# Designing a minibinder against an NAD(P)H-binding protein from *Limosilactobacillus fermentum*

## The target and its site

The target is an NAD(P)H-binding protein from *Limosilactobacillus fermentum*; the sequence used here may be one domain of it. The structures and binding effects described below are all computed from models, not measured, so whether any of these designs really binds is unknown.

Target sequence: MASRPNGQVADRRGRNRLYRRLAGENLLQVDLNGAVKLMQAANLAGVKRFVMLSSAYSMDQAMWGKVKTLRDITDYNIARYFADKWLVDESGLDYTLVQAGILTEEPGTGKIELNPAQSDSNAIPDVAHTIVAALAEPATVKKVFIIKNGSTPIEEALKTC

Starting minibinder: MDELEKEVEKLEEKKGVDVRVTEVDIDGETFYNMVIFDSKGNFKFYSFPMTEKQLELMIKEMR

Backbone model:
Amino acid sequence: MASRPNGQVADRRGRNRLYRRLAGENLLQVDLNGAVKLMQAANLAGVKRFVMLSSAYSMDQAMWGKVKTLRDITDYNIARYFADKWLVDESGLDYTLVQAGILTEEPGTGKIELNPAQSDSNAIPDVAHTIVAALAEPATVKKVFIIKNGSTPIEEALKTC
Amino acid sequence: MDELEKEVEKLEEKKGVDVRVTEVDIDGETFYNMVIFDSKGNFKFYSFPMTEKQLELMIKEMR
């Protein structure tokens, strides 16, 4: 019941994940769903640092007509827009919003391009690497940036966001 | 799912974090959200819905 806004209850394996949380945490605090509910829960718990993965141009509606994946305005695109805007404009968190392009399963290179002229693809391992590196990089606090497969080492790129 | 669960457990052990994975059905297809908490229960990361394989790859690199 508490996870309904984000979807269905997980199968037997996912029950193990939910059981662990239930056994170790206050159920009312943990069962908030959706990005905004998690941001509100973070505020109530006094959590400051919050890294979120989102999509290129998620908050730039002028680009939606120009980008194939955003051209069809969907409930998801709209929900993402408001969640991202709330994080940036309302949350008060020490956020980092990483905006990825099309996720691909190719091996990572350890390199990205920040804020490219056009978004493109991201190898998933490089997205993960970027998220972990952002947690450790003060320059990313309260920053929003688009990433693309590129030629700059991830840690180096993040210093200039 | 068995591989995703194994990768989650490895990440939790290696980094001392708690990971919540929630199943989401979008237009008849199954996707997964991930939230990572640090050892003090603070939120550190929230992902948008991904396929099971995409999330496995994310987790492997985060370790």
């Amino acid at each position: 019941m508490a996870s309904r806004p984000n979807g269905q209850v997980a199968d037997r394996r996912g029950r193990n994940r939910l059981y662990r949380r239930l056994a170790g945490e206050n159920l009312l605090q943990v069962d908030l769903n959706g990005a905004v509910k998690l941001m509100q829960a973070a505020n109530l718990a006094g959590v400051k640092r919050f890294v979120m993965l989102s999509s290129a141009y998620s908050m730039d509606q002028a680009m939606w007509g120009k980008v194939k994946t955003l051209r069809d305005i969907t409930d998801y695109n709209i929900a993402r827009y408001f969640a991202d805007k709330w994080l940036v404009d309302e949350s008060g968190l020490d956020y980092t919003l990483v905006q990825a392009g099309i996720l691909t399963e190719e091996p990572g290179t350890g390199k990205i391009e920040l804020n490219p002229a056009q978004s493109d693809s991201n190898a998933i391992p490089d997205v993960a690497h970027t998220i972990v590196a952002a947690l450790a990089e003060p320059a990313t606090v309260k920053k929003v940036f688009i990433i693309k497969n590129g030629s700059t080492p991830i840690e180096e790129a993040l210093k200039t966001c | 799912m068995d591989e995703l669960e194994k990768e989650v457990e490895k990440l939790e052990e290696k980094k001392g974090v708690d990971v919540r994975v929630t199943e989401v059905d979008i237009d008849g297809e199954t996707f997964y959200n991930m939230v990572i908490f640090d050892s003090k229960g603070n939120f550190k990361f929230y992902s948008f819905p991904m396929t099971e394989k995409q999330l496995e790859l994310m987790i492997k690199e985060m370790r």

The site combines a greasy floor with a charged rim. Target strand residues Phe50 to Leu53 lie beside helix residues such as Leu38, Ile131 and Val132, while Arg17, Arg20, Arg21, Asp31 and Glu105 add charge around them. The minibinder has two helices and three strands. In the starting model its third strand pairs with the target's Val51 and Leu53, its second helix lies over Ile124 to Val132, and its first strand faces the target's N-terminal segment.

## Third strand, second helix and the loop between them

The first mutant carries Ser47→Tyr. Ser47, on the binder's third strand, only grazes the target's Leu53. Predicted affinity is unchanged, and the running best stays as it was. Tyr47 comes near Tyr76 and Arg80 as well, but loosely. The pose shifts, and binder Tyr46 loses its backbone hydrogen bond with Val51. The larger aromatic ring probably adds little because it finds no firm packing.

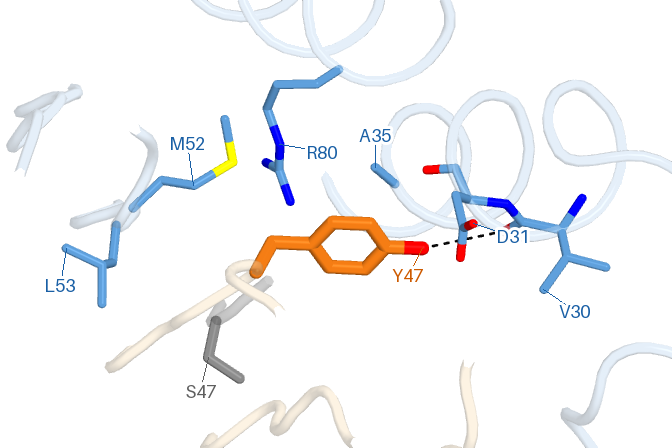
Close-up of Ser47→Tyr, with the old side chain in gray, the new one in orange and target residues, including Leu53 and Arg80, in blue. Here and below, any dashes link polar atoms that lie close in one sampled model; the description keeps to bonds found in a majority of the models.

Next comes Leu57→Ile, on the second helix, where Leu57 packs against the target's Glu105 and Ile124. This mutant is predicted to bind more tightly and becomes the running best. Ile57 keeps both contacts and adds Pro125, while the pose shifts slightly elsewhere too. Both side chains are similarly greasy, so the difference is more likely one of shape than of hydrophobicity.

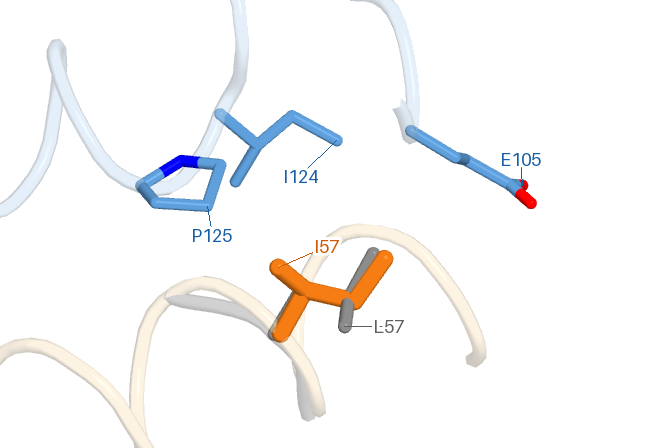
Close-up of Leu57→Ile beside target residues Glu105, Ile124 and Pro125.

The next mutant is Val21→Gln/Glu61→Val. Val21, on the first strand, brushes the target's Arg15 and Tyr19; Glu61, on the second helix, lies against Pro125 and Ala128. Predicted affinity falls sharply, so the substitutions are dropped. Gln21 still only brushes the target, and Val61 even adds His129. The contacts do not explain so large a loss, and the pair leaves open which substitution is responsible.

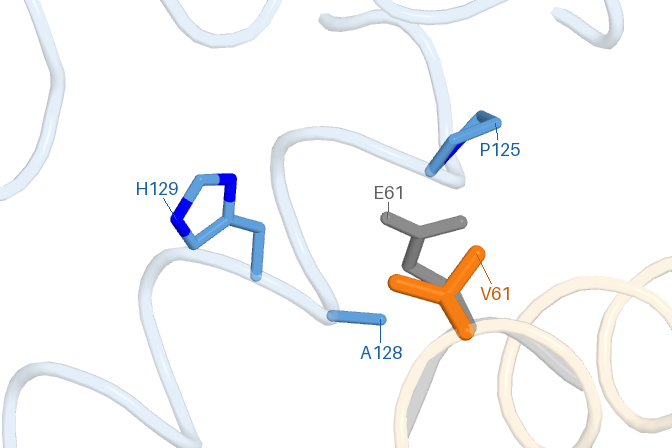
Close-up of Glu61→Val beside target residues Pro125, Ala128 and His129.

Pro49→Glu changes the loop before the second helix, where Pro49 packs against the target's Tyr76. The mutant is predicted to bind about as well as the running best, which is kept. Glu49 still touches Tyr76 but sits near Asp31, another negative charge. That repulsion is a plausible drawback, though any cost is too small to show in the prediction.

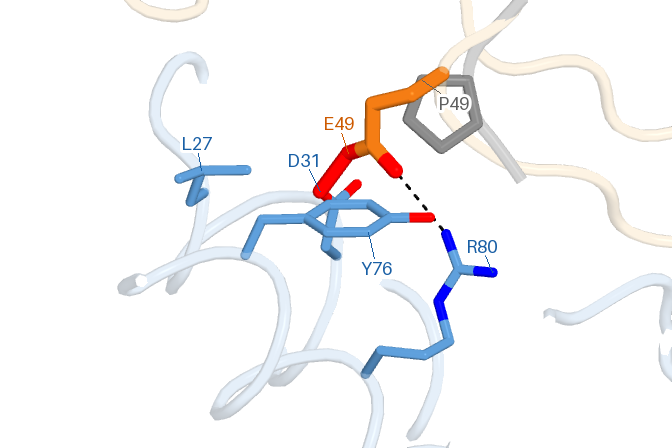
Close-up of Pro49→Glu beside target residues Asp31, Tyr76 and Arg80.

## The greasy floor and the first strand

Phe45→Leu/Phe48→Met changes two aromatic residues. Phe45, on the third strand, packs against the target's Val51, Leu53 and Ile131. Phe48, in the following loop, shares a backbone hydrogen bond with Leu53 and packs against Leu53, Ser54, Ser55 and Leu103. The double mutant is predicted to bind more tightly and becomes the running best. Met48 keeps every contact of Phe48, while Leu45 gives up Leu53. Elsewhere, binder Val24 now reaches Leu27 and Val30. Slimmer, non-aromatic side chains may fit this floor with less crowding, but the two effects are not separated.

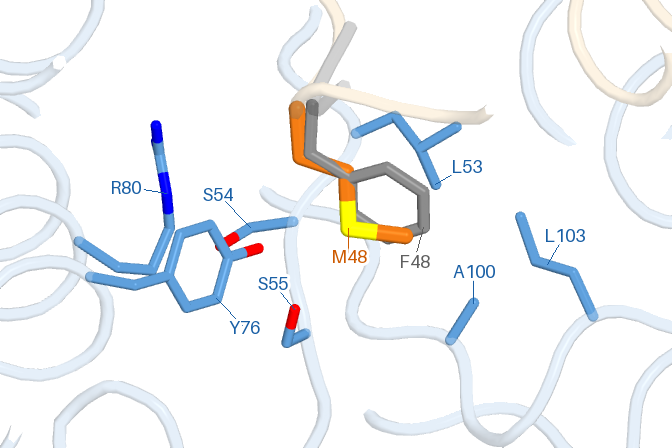
Close-up of Phe48→Met beside target residues Leu53, Ser54, Ser55 and Leu103.

The following mutant combines Val21→Ile/Leu45→Tyr/Glu52→Arg. Val21 brushes Leu18 and Tyr19 of the target, Leu45 packs against Val51 and Ile131, and Glu52, on the second helix, has no steady contact. Predicted affinity drops by a large margin, and the running best stands. Ile21 gains backbone hydrogen bonds with Arg17 and Tyr19, yet Tyr45 trades Val51 for Leu53, and binder Lys44 loses its backbone bond with Arg49. Arg52 touches nothing steadily. A bulky, partly polar tyrosine may suit the greasy floor poorly, though three changes at once leave the cause uncertain.

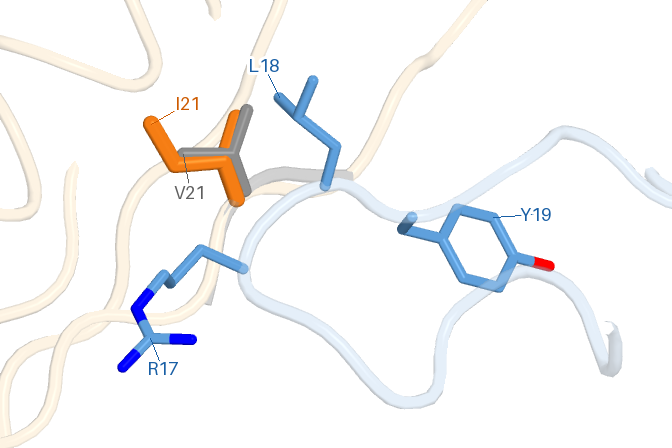
Close-up of Val21→Ile beside target residues Arg17, Leu18 and Tyr19.

Val24→Met tests the first strand alone. Val24 packs against the target's Leu27 and Val30. The mutant is predicted to bind much more weakly and is not carried forward. Met24 keeps Val30 but loses Leu27, and the pose shifts, even though binder Asp25 gains a salt bridge with Arg21. The longer side chain may be awkward to accommodate; the contact changes alone seem too modest to account for the drop.

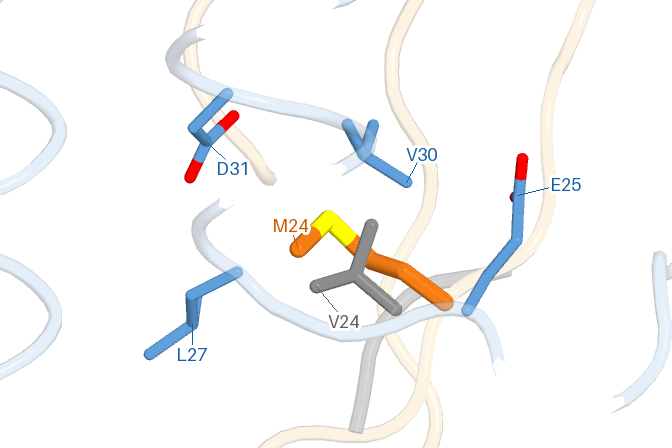
Close-up of Val24→Met beside target residues Leu27, Val30 and Asp31.

## The second helix and the contact with Asp31

Met62→Phe lies near the end of the second helix, where Met62 packs against the target's Ala128, Ile131 and Val132. Predicted affinity falls, and methionine stays. Phe62 touches the same three residues, so the contact list shows no loss. A rigid ring may simply settle less well here than a flexible chain.

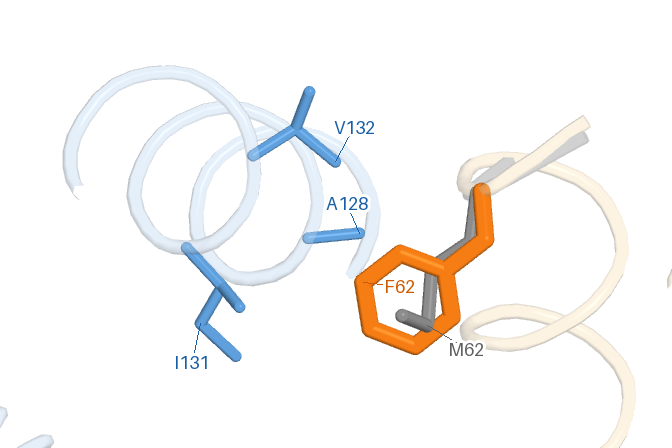
Close-up of Met62→Phe beside target residues Ala128, Ile131 and Val132.

Asp2→Gln/Glu12→Lys/Asn33→Ile spreads three substitutions over the binder. Asp2 has no steady contact, Glu12 grazes Leu18, and Asn33, on the second strand, hydrogen-bonds to the target's Asp31. The mutant is predicted to bind more weakly and is set aside. Gln2 and Lys12 make no steady contact, while Ile33 only skims Asp31. Binder Tyr46 loses its own hydrogen bond to Asp31 as well. An isoleucine side chain cannot hydrogen-bond to an acid, which is a likely part of the loss, although the other two changes may contribute.

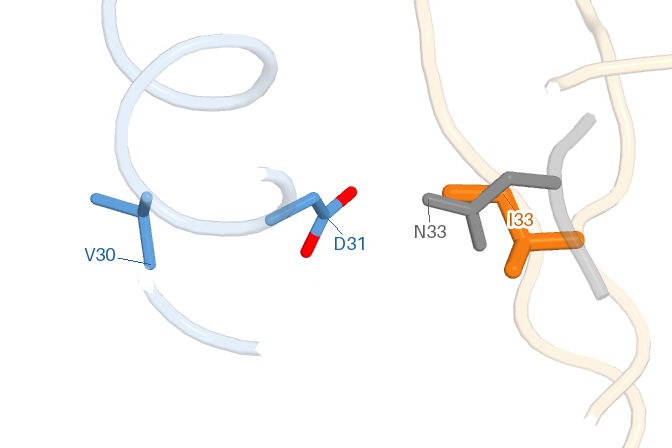
Close-up of Asn33→Ile beside target residues Val30 and Asp31.

Glu61→His returns to the second helix, where Glu61 now packs against Pro125 alone. The mutant is predicted to bind more tightly and becomes the running best. His61 keeps the Pro125 contact, and the visible gains are distant: binder Met1, Leu4 and Val21 now reach Tyr19. A polar aromatic ring may suit this spot better than an acid, but the local contacts do not show why.

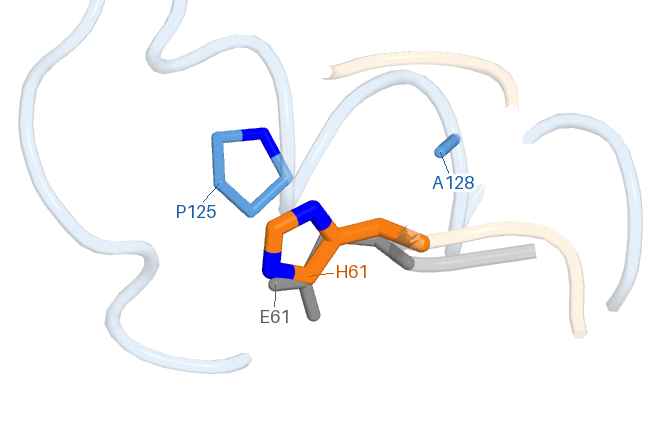
Close-up of Glu61→His beside target residues Pro125 and Ala128.

His61→Leu follows at the same position, where His61 rests on Pro125. Predicted affinity falls by a wide margin, and histidine is retained. Leu61 still packs against Pro125, while binder Met58 loses Leu53. Since the proline contact survives, the polarity of the side chain probably matters more here than greasy contact.

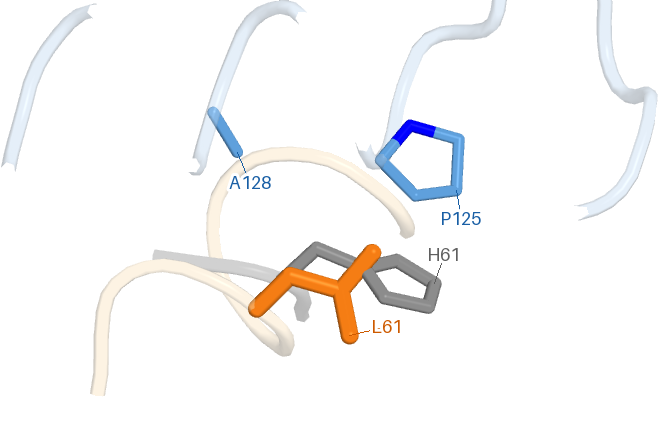
Close-up of His61→Leu beside target residues Pro125 and Ala128.

## First strand, helix edge and the Asp31 region

Asp18→Asn removes a negative charge at the start of the first strand, where Asp18 has no steady contact with the target. No change in affinity is predicted, and the running best stays. Asn18 makes no contact either. Met1 and Leu4 of the binder lose Tyr19, which suggests that those contacts contribute little.

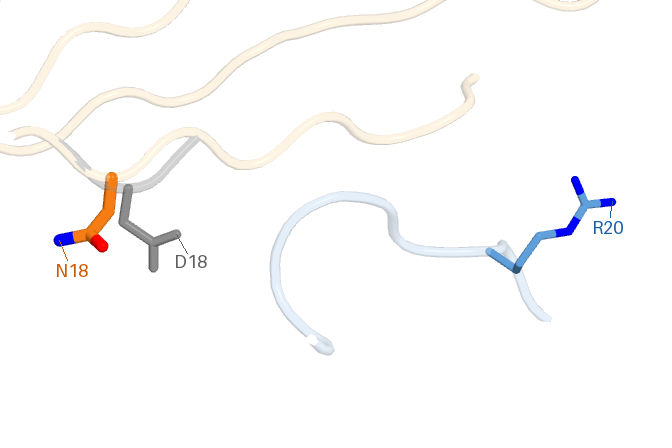
Close-up of Asp18→Asn beside target residue Arg20.

Ile57→Trp enlarges the helix residue that packs against the target's Glu105, Ile124 and Pro125. The mutant is predicted to bind about equally well, so isoleucine remains. Trp57 keeps all three contacts and adds Glu106, while contacts to Tyr19 and Leu103 are lost elsewhere. The extra aromatic surface appears to be tolerated here rather than rewarded.

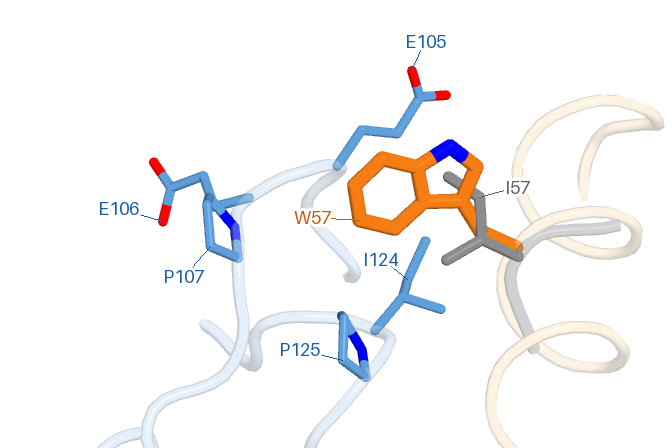
Close-up of Ile57→Trp beside target residues Glu105, Glu106, Ile124 and Pro125.

Tyr46→Lys changes a central residue of the third strand. Tyr46 hydrogen-bonds to the target's Asp31, packs against Ala35, Leu38, Phe50 and Met52, and pairs through its backbone with Val51 and Leu53. Predicted affinity holds steady, and the running best is kept. Lys46 forms a salt bridge with Asp31 and keeps the backbone pairing but loses Leu38. Opposite charge probably compensates for the lost packing.

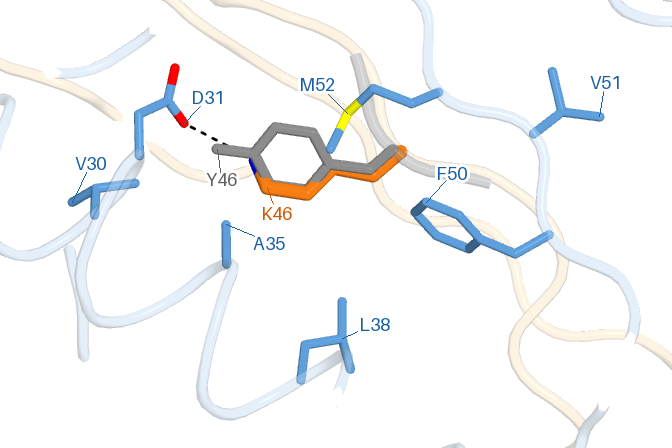
Close-up of Tyr46→Lys beside target residues Asp31, Ala35, Leu38 and Phe50.

Arg20→Glu/Val24→Glu puts two acids on the first strand. The binder's Arg20 packs against the target's own Arg20, a like-charge pair, and Val24 rests on Leu27 and Val30. The double mutant is predicted to perform on a par with the running best, which does not change. Glu20 merely grazes Leu18; Glu24 keeps Val30, loses Leu27 and sits near Asp31. Relief of one repulsion may be offset by the creation of another.

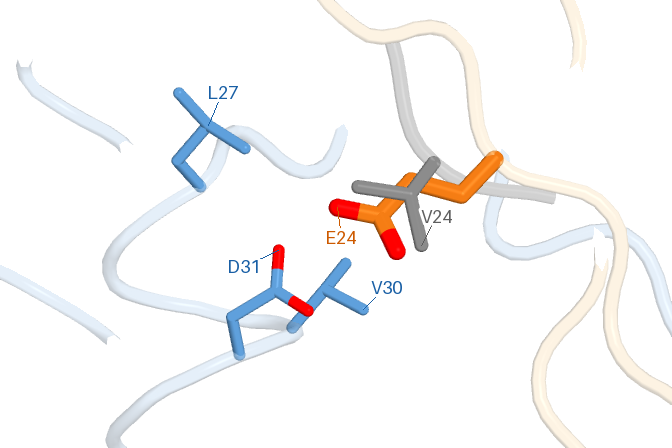
Close-up of Val24→Glu beside target residues Leu27, Val30 and Asp31.

Val24→Glu/Leu45→Phe/Met58→Phe comes next. Val24 packs against Leu27 and Val30, Leu45 against Val51 and Ile131, and Met58, on the second helix, against Leu53, Ile124, Val127 and Ala128. This mutant is predicted to bind far more weakly and is rejected. Glu24 loses its packing and sits near Asp31. Phe45 adds Met52 and Leu53, and Phe58 adds Ile131, so the two rings touch more of the target, not less. Crowding around Ile131 is a possible reason, but the combination does not isolate it.

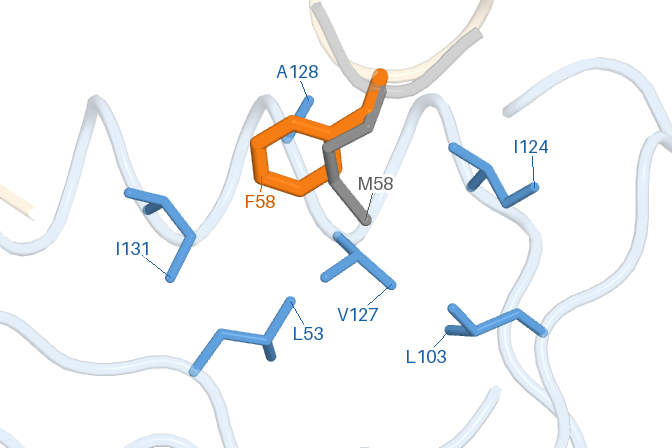
Close-up of Met58→Phe beside target residues Leu53, Ile124, Ala128 and Ile131.

## The Leu38 corner and the Leu53–Leu103 groove

Asp18→Asn/Phe43→Pro/Tyr46→Lys joins two substitutions already seen to a new one. Asp18 has no steady contact, Phe43 packs against the target's Arg49 and Leu135, and Tyr46 makes the Asp31, floor and backbone contacts described above. The triple mutant is predicted to bind more tightly and becomes the running best. Pro43 turns to Leu38 and Ala42, while Lys46 forms its salt bridge with Asp31 and this time keeps Leu38. The other two changes were neutral alone, so the gain may come from Pro43 or from the combination; the trials cannot say which.

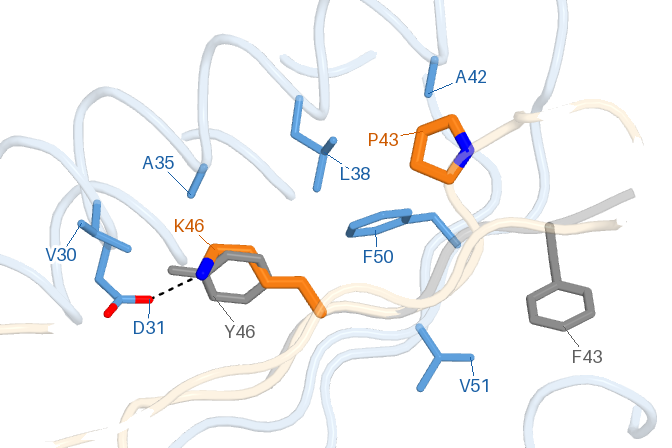
Close-up of Tyr46→Lys and Phe43→Pro beside target residues Asp31, Leu38, Ala42 and Phe50.

Glu5→Ser/Met48→Lys/Glu52→Tyr touches the first helix, the loop and the second helix. Glu5 has no steady contact. Met48 pairs with Leu53 through its backbone and packs against Leu53, Ser54, Ser55, Arg80 and Leu103, and Glu52 now forms a salt bridge with Arg21. Predicted affinity neither rises nor falls appreciably, and the running best remains. Lys48 keeps much of the packing and hydrogen-bonds to Ser55, while Tyr52 loses the salt bridge and Ser5 touches nothing steadily. Lysine's long chain may let it stand in for methionine, though the other changes could mask a cost.

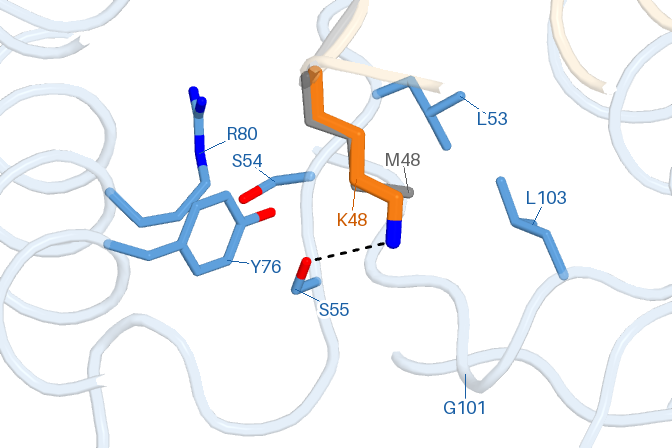
Close-up of Met48→Lys beside target residues Leu53, Ser55, Arg80 and Leu103.

Met58→Ser shortens the helix residue that packs against Leu53, Ile124, Val127 and Ala128. The mutant is predicted to bind more weakly, and methionine stays. Ser58 only skims Ile124 and Ala128. A small polar side chain probably leaves this greasy patch poorly filled.

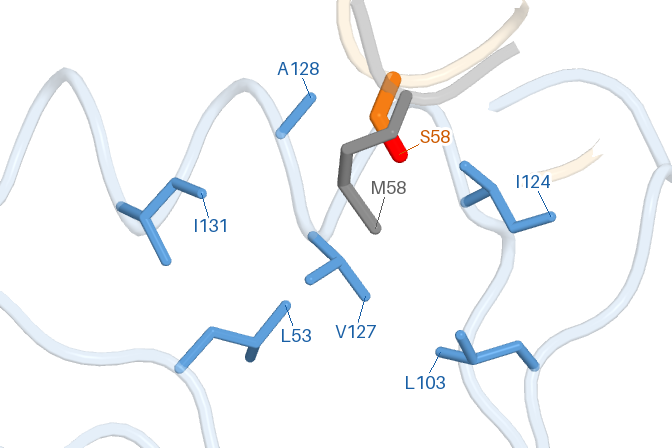
Close-up of Met58→Ser beside target residues Leu53, Ile124, Val127 and Ala128.

## The resulting interface

The overall best is the mutant that introduced Pro43. Relative to the starting design it carries Asn18, Pro43, Leu45, Lys46, Met48, Ile57 and His61, and it is predicted to bind far more tightly.

Best design: MDELEKEVEKLEEKKGVNVRVTEVDIDGETFYNMVIFDSKGNPKLKSMPMTEKQLEIMIKHMR

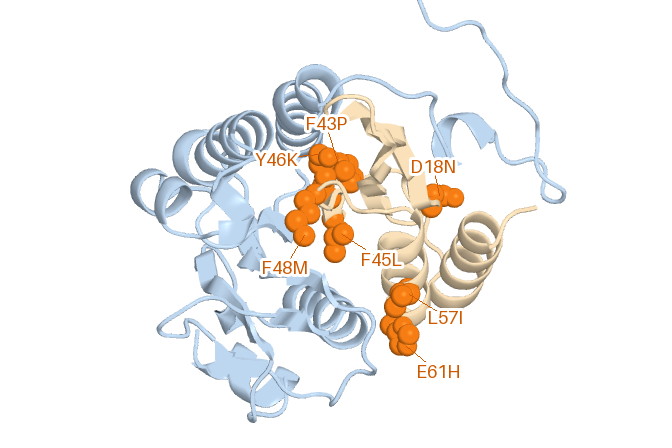
The whole final complex, with the target in pale blue, the binder in pale orange and the side chains that differ from the start shown as orange spheres.

## What this target wants from a binder

The predictions favor a third strand that pairs with the target's Val51 and Leu53 and a second helix that fills the groove from Ile124 to Val132. On that helix, positions 58 and 62 call for methionine: serine at 58 and phenylalanine at 62 are each predicted to weaken binding. Position 57 favors isoleucine over leucine, with tryptophan tolerated. Position 61 favors histidine; leucine is strongly disfavored there, and valine appeared in a mutant that did badly.

Beneath the strand, leucine at 45 looks suitable. Each mutant with an aromatic residue restored there fared much worse, though always alongside other changes. Position 48 accepts methionine and perhaps lysine. Near Asp31, a hydrogen-bonding or positively charged partner makes sense: tyrosine and lysine at 46 are predicted to be equivalent, and asparagine at 33 is worth keeping. Proline at 43 is promising but untested alone.

On the first strand, valine at 24 is a sound choice. Methionine is strongly disfavored, while glutamate gave mixed results in combinations. Valine at 21 is best left alone, since both mutants that changed it fell sharply, although neither isolates it. The broader caution is that touching more of the target is not enough: several mutants kept or gained contacts and were still predicted to bind more weakly.